Designing an antibody Fv against a Tol-Pal-associated thioesterase

The binder covers a largely helical surface, rich in charged side chains, on the Tol-Pal system-associated acyl-CoA thioesterase from Zetaproteobacteria. All structures and outcomes here come from computation rather than measurement.

Target sequence: MTGFIHTLDIRIYYEDTDHGGVVYYANYLKFMERARTELLRTGGFEQDRIEDEYDIMFAVTEAHLRYLKPARFNDLIRIETRIAKVRGARILFHQQALHLPDERLLVDAQIHVASITRAGKVRRLPEELRAFFQKHADISKEAT

Starting design: VH: QVQLQESGPGLVKPSETLSLTCTVSGYSIKRGGIWNWIRQPFGKGLEWMGYIFGADETIFNPSLKNRVTISRDTSKNQFSLKLSSVTAADTAVYYCARVGDRGGIAYWGQGTTVTVSS VL: DIQMTQSPSSLSASVGDRVTITCRASQDIDDELNWYQQKPGKAPKLLIYYADELQSGVPSRFSGSGSGTDYTFTISSLQPEDIATYFCQQSEDLPYTFGGGTKLEIK

A model of the two together, with the target as the first chain:
């Protein structure tokens, strides 16, 4: 059921936790980056090929996270990724971390991403990639 | 070098399904691209019907989404339109088209006229 | 849907004149605005994409400008072969939508 919400399941290991036994808050950004990379892959967009073919890469420009409940060693969490908006060179992702199997919400995030050149200049999304993001954003709108 | 050519019946009876094929030359649709169907009633404006791209991803105009299907056959280098339950309001010139890599609908077929009449 | 309001609907001008056609979007379209020329019985031809980028093979007398909701298409010196209907089209959001067209004629 690709096309509504992308999911990536992640097992929490000790390396992901801090001294207090919970996932260190910054590691959710790593989990969310993996999820965005896998979302692109579902559309046939290998990120290294995108960089070579179009001379673009993605940079996070803003990340707004709310940490609602902790995750601990050996928890299974699900990263849900939705595309909220696509405009020019910018994509807004809505990403959430859920505990499995009960699906309680752990982290809620809005992640702002820009398409940039290797030289660091903002560049408009290539048309095929823009079409992919628009489709996923439109599907999310229709599902609400 | 990219060339598109529409083909299909020019007359379709009401309530039946309009079926058109676009044959692409000078570019392999397997390589990529955004492949569109656009129509124009005589003397009127253009209406985007939908497109197909990527791994057979499709998006349709919401005004038509329950009646439109777009598919492709990469072995024949073709993509196709089906419009179900046609009425006289579906009488138009139908264009297949490709979005240019940098933007805009850069490549158009010559158009095929479809009349819906009994 | 983003509505595109194009004006004027028809225009009559002399060879050599400067011609200006405008297009207004119902919301900000972030320069995702294209211009097409359509001659009678022919398919549209892309002239300008992304508000001001000239398509390959298009004469330099054609240009585009604008931002936000308001966009302008200009022919700097009208030629006889420029008789056509001109359309704007936005590609910011789906469905793609077109302006109503401007029929350009020679006096």
């Amino acid at each position: 059921m690709t096309g509504f919400i992308h999911t990536l399941d992640i097992r929490i290991y000790y390396e992901d936790t801090d001294h207090g036994g919970v996932v260190y808050y910054a590691n959710y950004l790593k989990f969310m980056e993996r999820a965005r990379t896998e979302l692109l892959r579902t559309g046939g967009f290998e990120q290294d090929r995108i960089e070579d073919e179009y001379d673009i890469m993605f940079a996070v420009t803003e990340a707004h996270l709310r940490y609602l409940k902790p995750a601990r060693f050996n928890d299974l969490i699900r990263i849900e990724t939705r595309i909220a908006k696509v405009r020019g060179a910018r994509i807004l992702f809505h990403q959430q971390a859920l505990h499995l199997p009960d699906e309680r919400l752990l982290v809620d995030a809005q992640i702002h991403v820009a398409s940039i050149t290797r030289a660091g200049k903002v560049r408009r999304l290539p048309e095929e990639l823009r079409a992919f993001f628009q489709k996923h954003a439109d599907i999310s709108k229709e599902a609400t | 070098q990219v060339q598109l050519q529409e083909s299909g019946p020019g007359l379709v009876k009401p309530s039946e399904t309009l079926s058109l094929t676009c044959t692409v030359s000078g570019y392999s649709i397997k390589r990529g691209g955004i492949w569109n169907w656009i129509r124009q009633p005589f003397g009127k404006g253009l209406e985007w019907m939908g497109y197909i791209f990527g791994a057979d991803e499709t998006i349709f105009n919401p005004s038509l989404k329950n009646r439109v299907t777009i598919s492709r056959d990469t072995s024949k280098n073709q993509f196709s339109l089906k419009l179900s339950s046609v009425t006289a309001a579906d009488t138009a010139v139908y264009y297949c088209a490709r979005v240019g890599d940098r933007g805009g609908i850069a490549y158009w077929g010559q158009g095929t006229t479809v009349t819906v009449s009994s | 849907d983003i509505q595109m309001t194009q004006s004027p609907s028809s225009l009559s001008a002399s060879v050599g004149d400067r011609v200006t056609i405008t297009c207004r979007a119902s919301q900000d379209i972030d320069d995702e605005l294209n211009w097409y020329q359509q001659k009678p019985g022919k398919a549209p031809k892309l002239l300008i994409y992304y508000a001001d980028e000239l398509q390959s093979g298009v004469p330099s007398r054609f240009s585009g400008s604008g931002s936000g909701t308001d966009y302008t298409f200009t022919i700097s010196s009208l030629q006889p072969e420029d008789i056509a209907t001109y359309f704007c089209q936005q590609s910011e959001d789906l469905p793609y939508t077109f302006g109503g067209g401007t029929k350009l004629e020679i006096k």

Binder residues are marked heavy or light, and all others belong to the target. Numbering runs sequentially along each chain rather than following an antibody scheme.

1. How does heavy I34→L + heavy F53→L look for binding? Prediction: unremarkable, with binding about unchanged. Heavy 34 keeps target A131 but loses E127 and E128, while heavy 53 keeps F132 but loses A131 and K135. New contacts elsewhere, including a hydrogen bond from heavy E57 to H136, may compensate. The starting design stays.

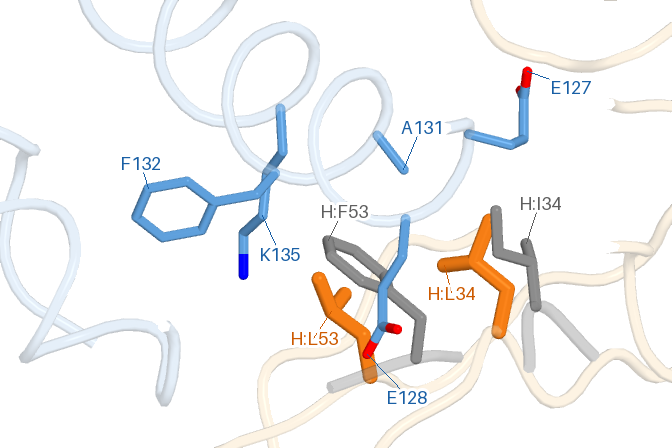
Heavy I34→L + heavy F53→L near target E127, A131 and F132, with old side chains gray, new ones orange and target residues blue. Only one of the repeated predictions is pictured each time, with dashes for its possible hydrogen bonds; the text counts only contacts that most of the models share.

2. Is light D28→Y + light E92→I a downgrade from the best design so far? Prediction: yes, a downgrade. Both acids formed salt bridges with target R87, and light E92 also paired with R130. Losing those charges may matter, but the variant cannot be placed reliably, so its contacts are unknown.

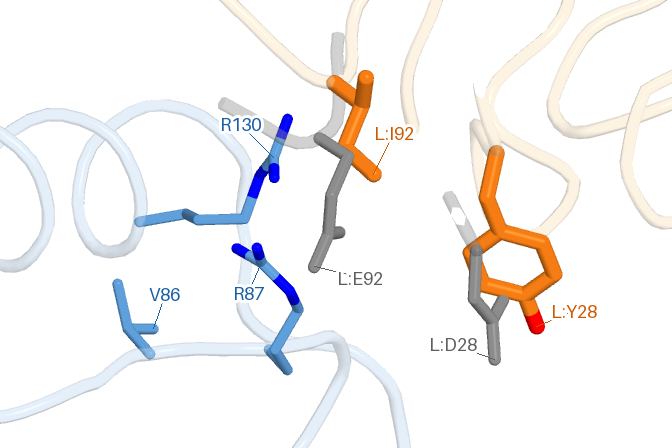
Light D28→Y + light E92→I near target R87 and R130.

3. Would heavy E57→Y + light E32→N make the binder better? Prediction: probably, and by a wide margin. Heavy 57 rested against target K135 alone, whereas the tyrosine also covers G43, F132 and H136. Light 32 trades salt bridges with R124 and R130 for a hydrogen bond to R124, and no longer holds a negative charge beside E127. Broader packing and reduced repulsion could both contribute. Both substitutions are carried forward.

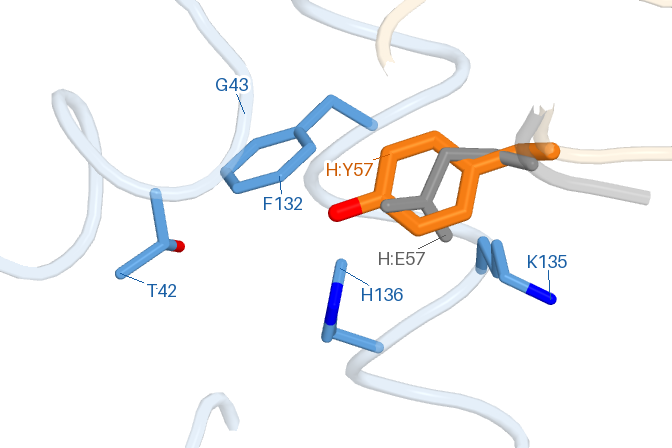
Heavy E57→Y near target G43, F132, K135 and H136.

4. How does heavy F53→S + heavy V99→G look for binding? Prediction: very poor; binding deteriorates sharply. Heavy F53 lay against target A131 and F132, and heavy V99 against E127. Neither small replacement keeps a stable contact, and the binder shifts, suggesting that the lost bulk helped seat it.

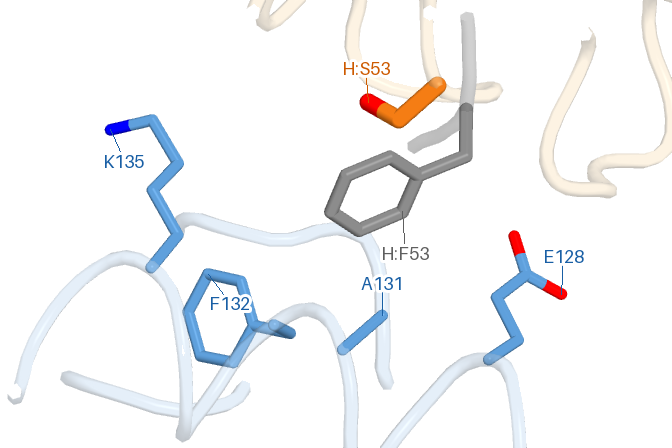
Heavy F53→S near target A131 and F132.

5. Should heavy F53→L + light Y50→S count as a downgrade? Prediction: yes, a step down. The leucine meets target E128 and A131 but misses F132, and the serine only grazes R124, where the tyrosine had packed. Heavy Y57 also loses F132 and H136. New polar contacts from the light chain apparently cannot replace the aromatic packing.

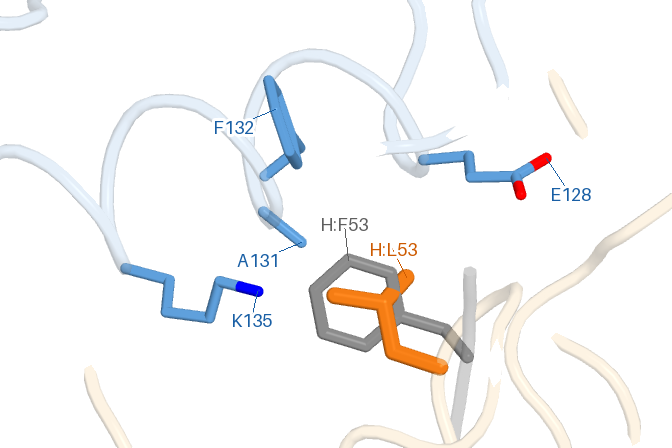
Heavy F53→L near target E128, A131 and F132.

6. Would light S91→A + light D93→G improve the binder? Prediction: probably not; it looks unchanged. Light 91 bonds to target R130 through its backbone, which alanine does too. Glycine at light 93 removes an acid near D138, without evident benefit. Neither substitution is kept.

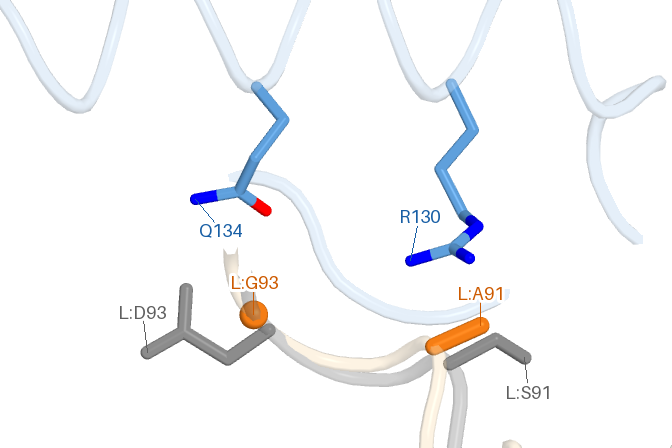
Light S91→A + light D93→G near target R130 and Q134.

7. How does binding fare with heavy G33→S + heavy F53→L? Prediction: it deteriorates greatly. Heavy 33 keeps its backbone hydrogen bond to target E128, but heavy 53 holds only A131, giving up F132. Heavy Y57 again loses F132 and H136, and light E92 loses its backbone bond to Q134. Thinner coverage around F132 is a plausible cause.

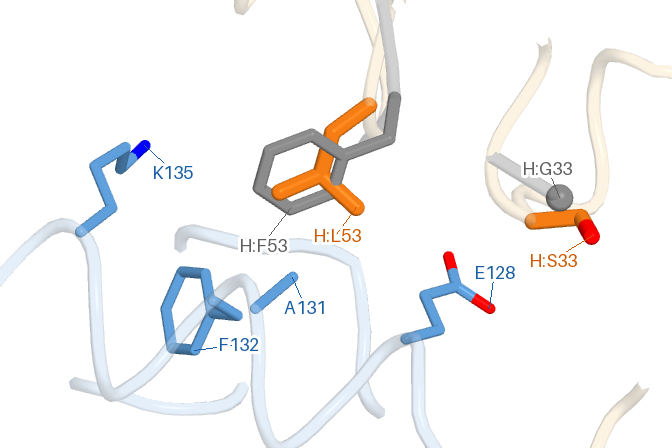
Heavy G33→S + heavy F53→L near target E128, A131 and F132.

8. Is heavy Y57→N + heavy R102→K a downgrade? Prediction: yes, a large one. The asparagine hydrogen-bonds to target K135 but gives up the ring's contacts with G43, F132 and H136. The lysine loses the arginine's bond to the Y54 backbone and merely brushes E127. Either loss could be responsible.

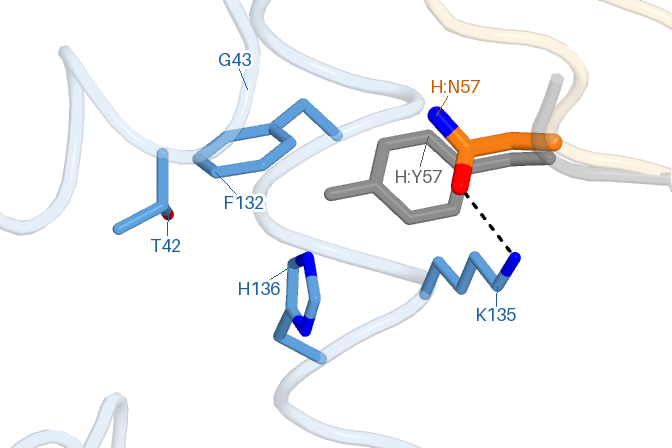
Heavy Y57→N near target G43, F132, K135 and H136.

9. Would heavy G103→N + light D93→P make the binder better? Prediction: probably not; it looks much worse. Heavy 103 goes from grazing target E127 to hydrogen-bonding with it, and the proline removes the acid near D138. However, the backbone bond to E127 passes from heavy D101 to heavy R102, and light E92 loses its bond to Q134. Removing a glycine or adding a proline may distort these loops.

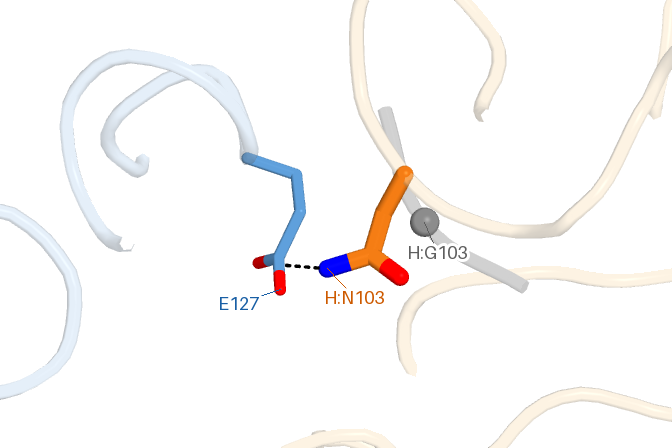
Heavy G103→N near target E127.

10. How does light D30→N + light P95→S look for binding? Prediction: promising; binding improves. Light 30 stays against target R87, with a hydrogen bond replacing its salt bridge, and light D28 loses its bridge too. Light 95 has no lasting contact before or after. Nearby, light L94 gains A131, while heavy F53 gains E128 and heavy A55 bonds to G43, backbone to backbone. The benefit may therefore be indirect. Both substitutions are carried forward.

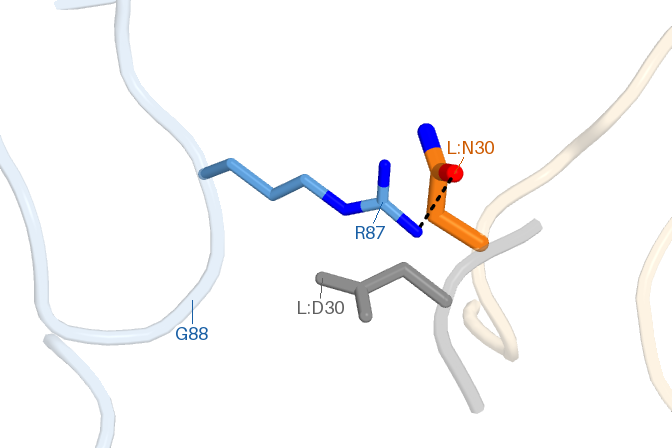
Light D30→N near target R87 and G88.

11. Is heavy G33→Y + light D93→Q a downgrade from the best design so far? Prediction: no, essentially a lateral move. The tyrosine keeps the backbone bond to target E128 and reaches E53 and Y54, while light 93 still skims Q134. Lost backbone bonds from heavy G54 to E128 and heavy D101 to E127 may cancel the gain. The pair is set aside.

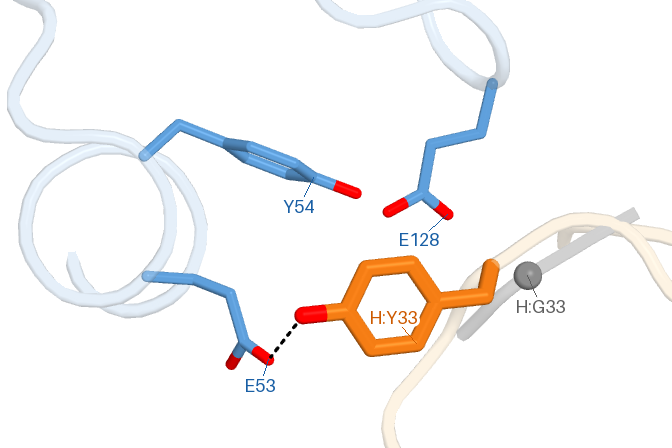
Heavy G33→Y near target E53, Y54 and E128.

12. Would heavy F53→Y + heavy A55→L improve the binder? Prediction: probably not; it looks far worse. Heavy 53 still meets target E128, A131 and F132. The leucine lies against G43 and G44 but loses the backbone bond to G43. That loss, or a poorly accommodated tyrosine hydroxyl, may hurt, though the contacts hardly explain so large a drop.

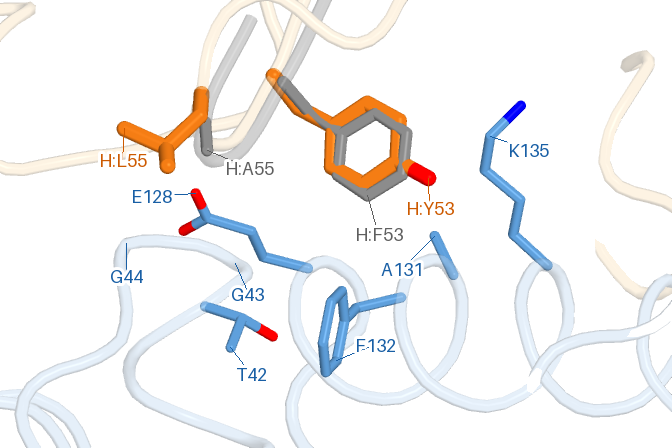
Heavy F53→Y + heavy A55→L near target G43, G44, A131 and F132.

13. How does heavy Y57→V + light E53→G look for binding? Prediction: poor; binding weakens. Valine retains target K135 but seems too short for G43, F132 and H136. Glycine removes the salt bridge from light 53 to R124, so both sites give something up.

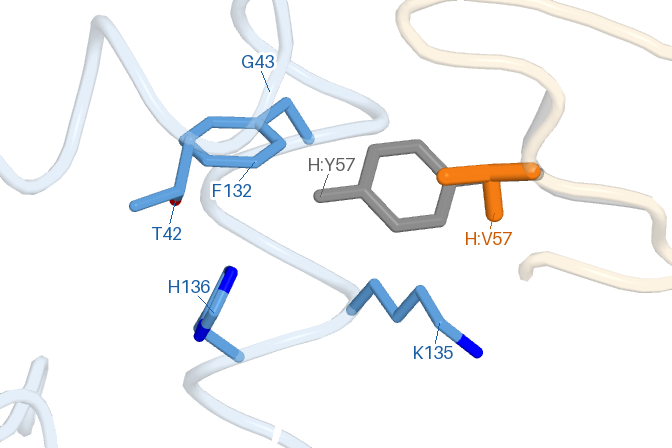
Heavy Y57→V near target G43, F132, K135 and H136.

14. Should heavy R102→D + light E92→N count as a downgrade? Prediction: no, it is about level. The aspartate turns a like-charge encounter with target R123 into a salt bridge and keeps the backbone bond to R124. Light 92 keeps its backbone bond to Q134 and adds one to R130. The contacts do not explain why no gain follows, and neither substitution is kept.

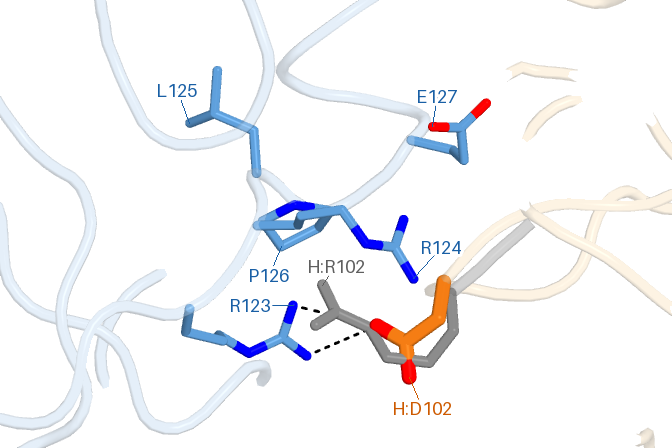
Heavy R102→D near target R123 and R124.

15. Would heavy Y57→E + heavy D101→N make the binder better? Prediction: probably, yes. Heavy 57 exchanges broad packing for a salt bridge to target K135 and a hydrogen bond to H136. Heavy 101, formerly an acid beside target E53, now hydrogen-bonds to it, keeping Y54 but losing its backbone bond to E127. Heavy Y27 and heavy R98 also engage E53, which suggests relieved repulsion. Both substitutions are carried forward.

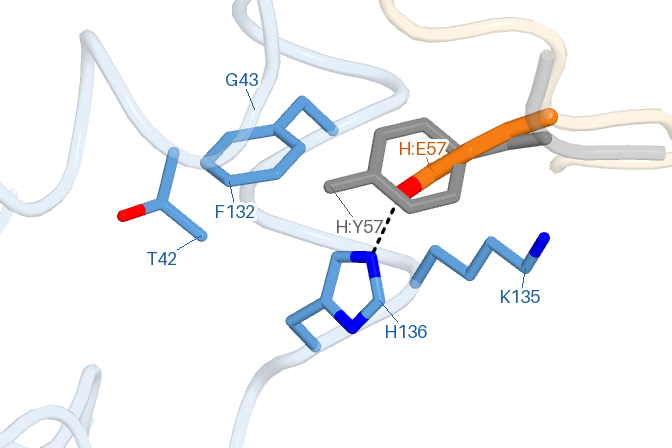
Heavy Y57→E near target K135 and H136.

16. How does binding fare with heavy G33→R + heavy E57→N? Prediction: it deteriorates. The arginine keeps the backbone bond to target E128 and adds bonds to E53 and Y54, but heavy Y27 and heavy R98 lose contacts with E53, perhaps through competition. The asparagine forfeits the bonds to K135 and H136 and only skims the surface.

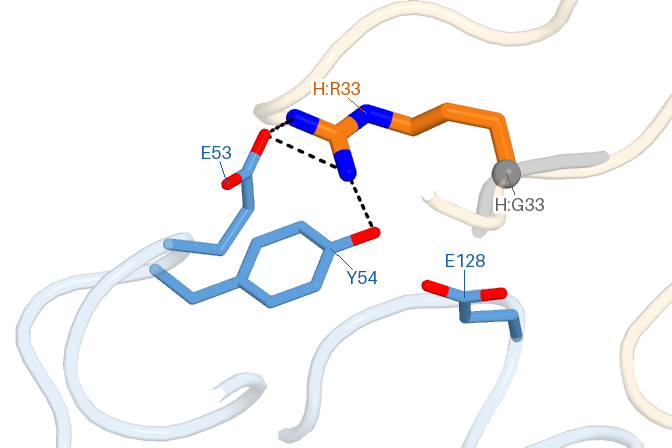
Heavy G33→R near target E53, Y54 and E128.

The best design overall comes from round 15. It carries heavy D101→N + light D30→N + light E32→N + light P95→S, with heavy 57 back at its original glutamate. Its interface is modelled with confidence, and its predicted binding is far better than at the start.

Final design: VH: QVQLQESGPGLVKPSETLSLTCTVSGYSIKRGGIWNWIRQPFGKGLEWMGYIFGADETIFNPSLKNRVTISRDTSKNQFSLKLSSVTAADTAVYYCARVGNRGGIAYWGQGTTVTVSS VL: DIQMTQSPSSLSASVGDRVTITCRASQDINDNLNWYQQKPGKAPKLLIYYADELQSGVPSRFSGSGSGTDYTFTISSLQPEDIATYFCQQSEDLSYTFGGGTKLEIK

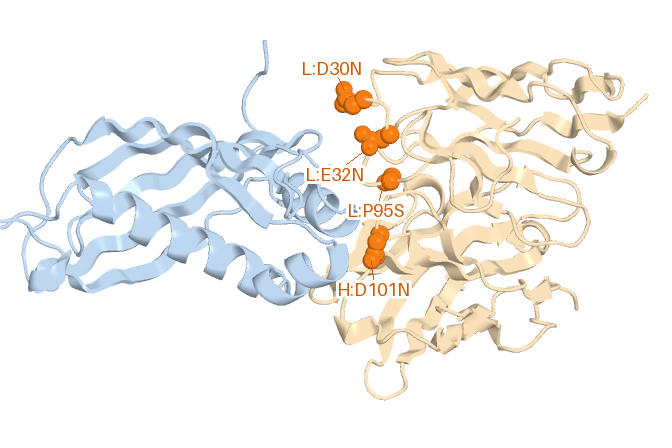
The final complex, with the target pale blue, the binder pale orange and side chains that differ from the start as orange spheres.

Substitutions came in pairs, so advice on single positions is inferred. The predictions favor phenylalanine at heavy 53, against target A131 and F132; replacing it accompanied a decline in every case but round 1. At heavy 57 they favor glutamate or tyrosine, which can reach both K135 and H136, over the shorter asparagine or valine. They also favor neutral asparagine at light 30 beside R87, and at light 32 and heavy 101, where acids sat near target E127 and E53.

Around these positions, the predictions favor keeping heavy V99 on E127, light Y50 on R124, and the backbone bonds of heavy A55 and light E92. They discourage shrinking the packing side chains, stiffening the third binding loop of either chain, or adding a contact at the cost of existing ones.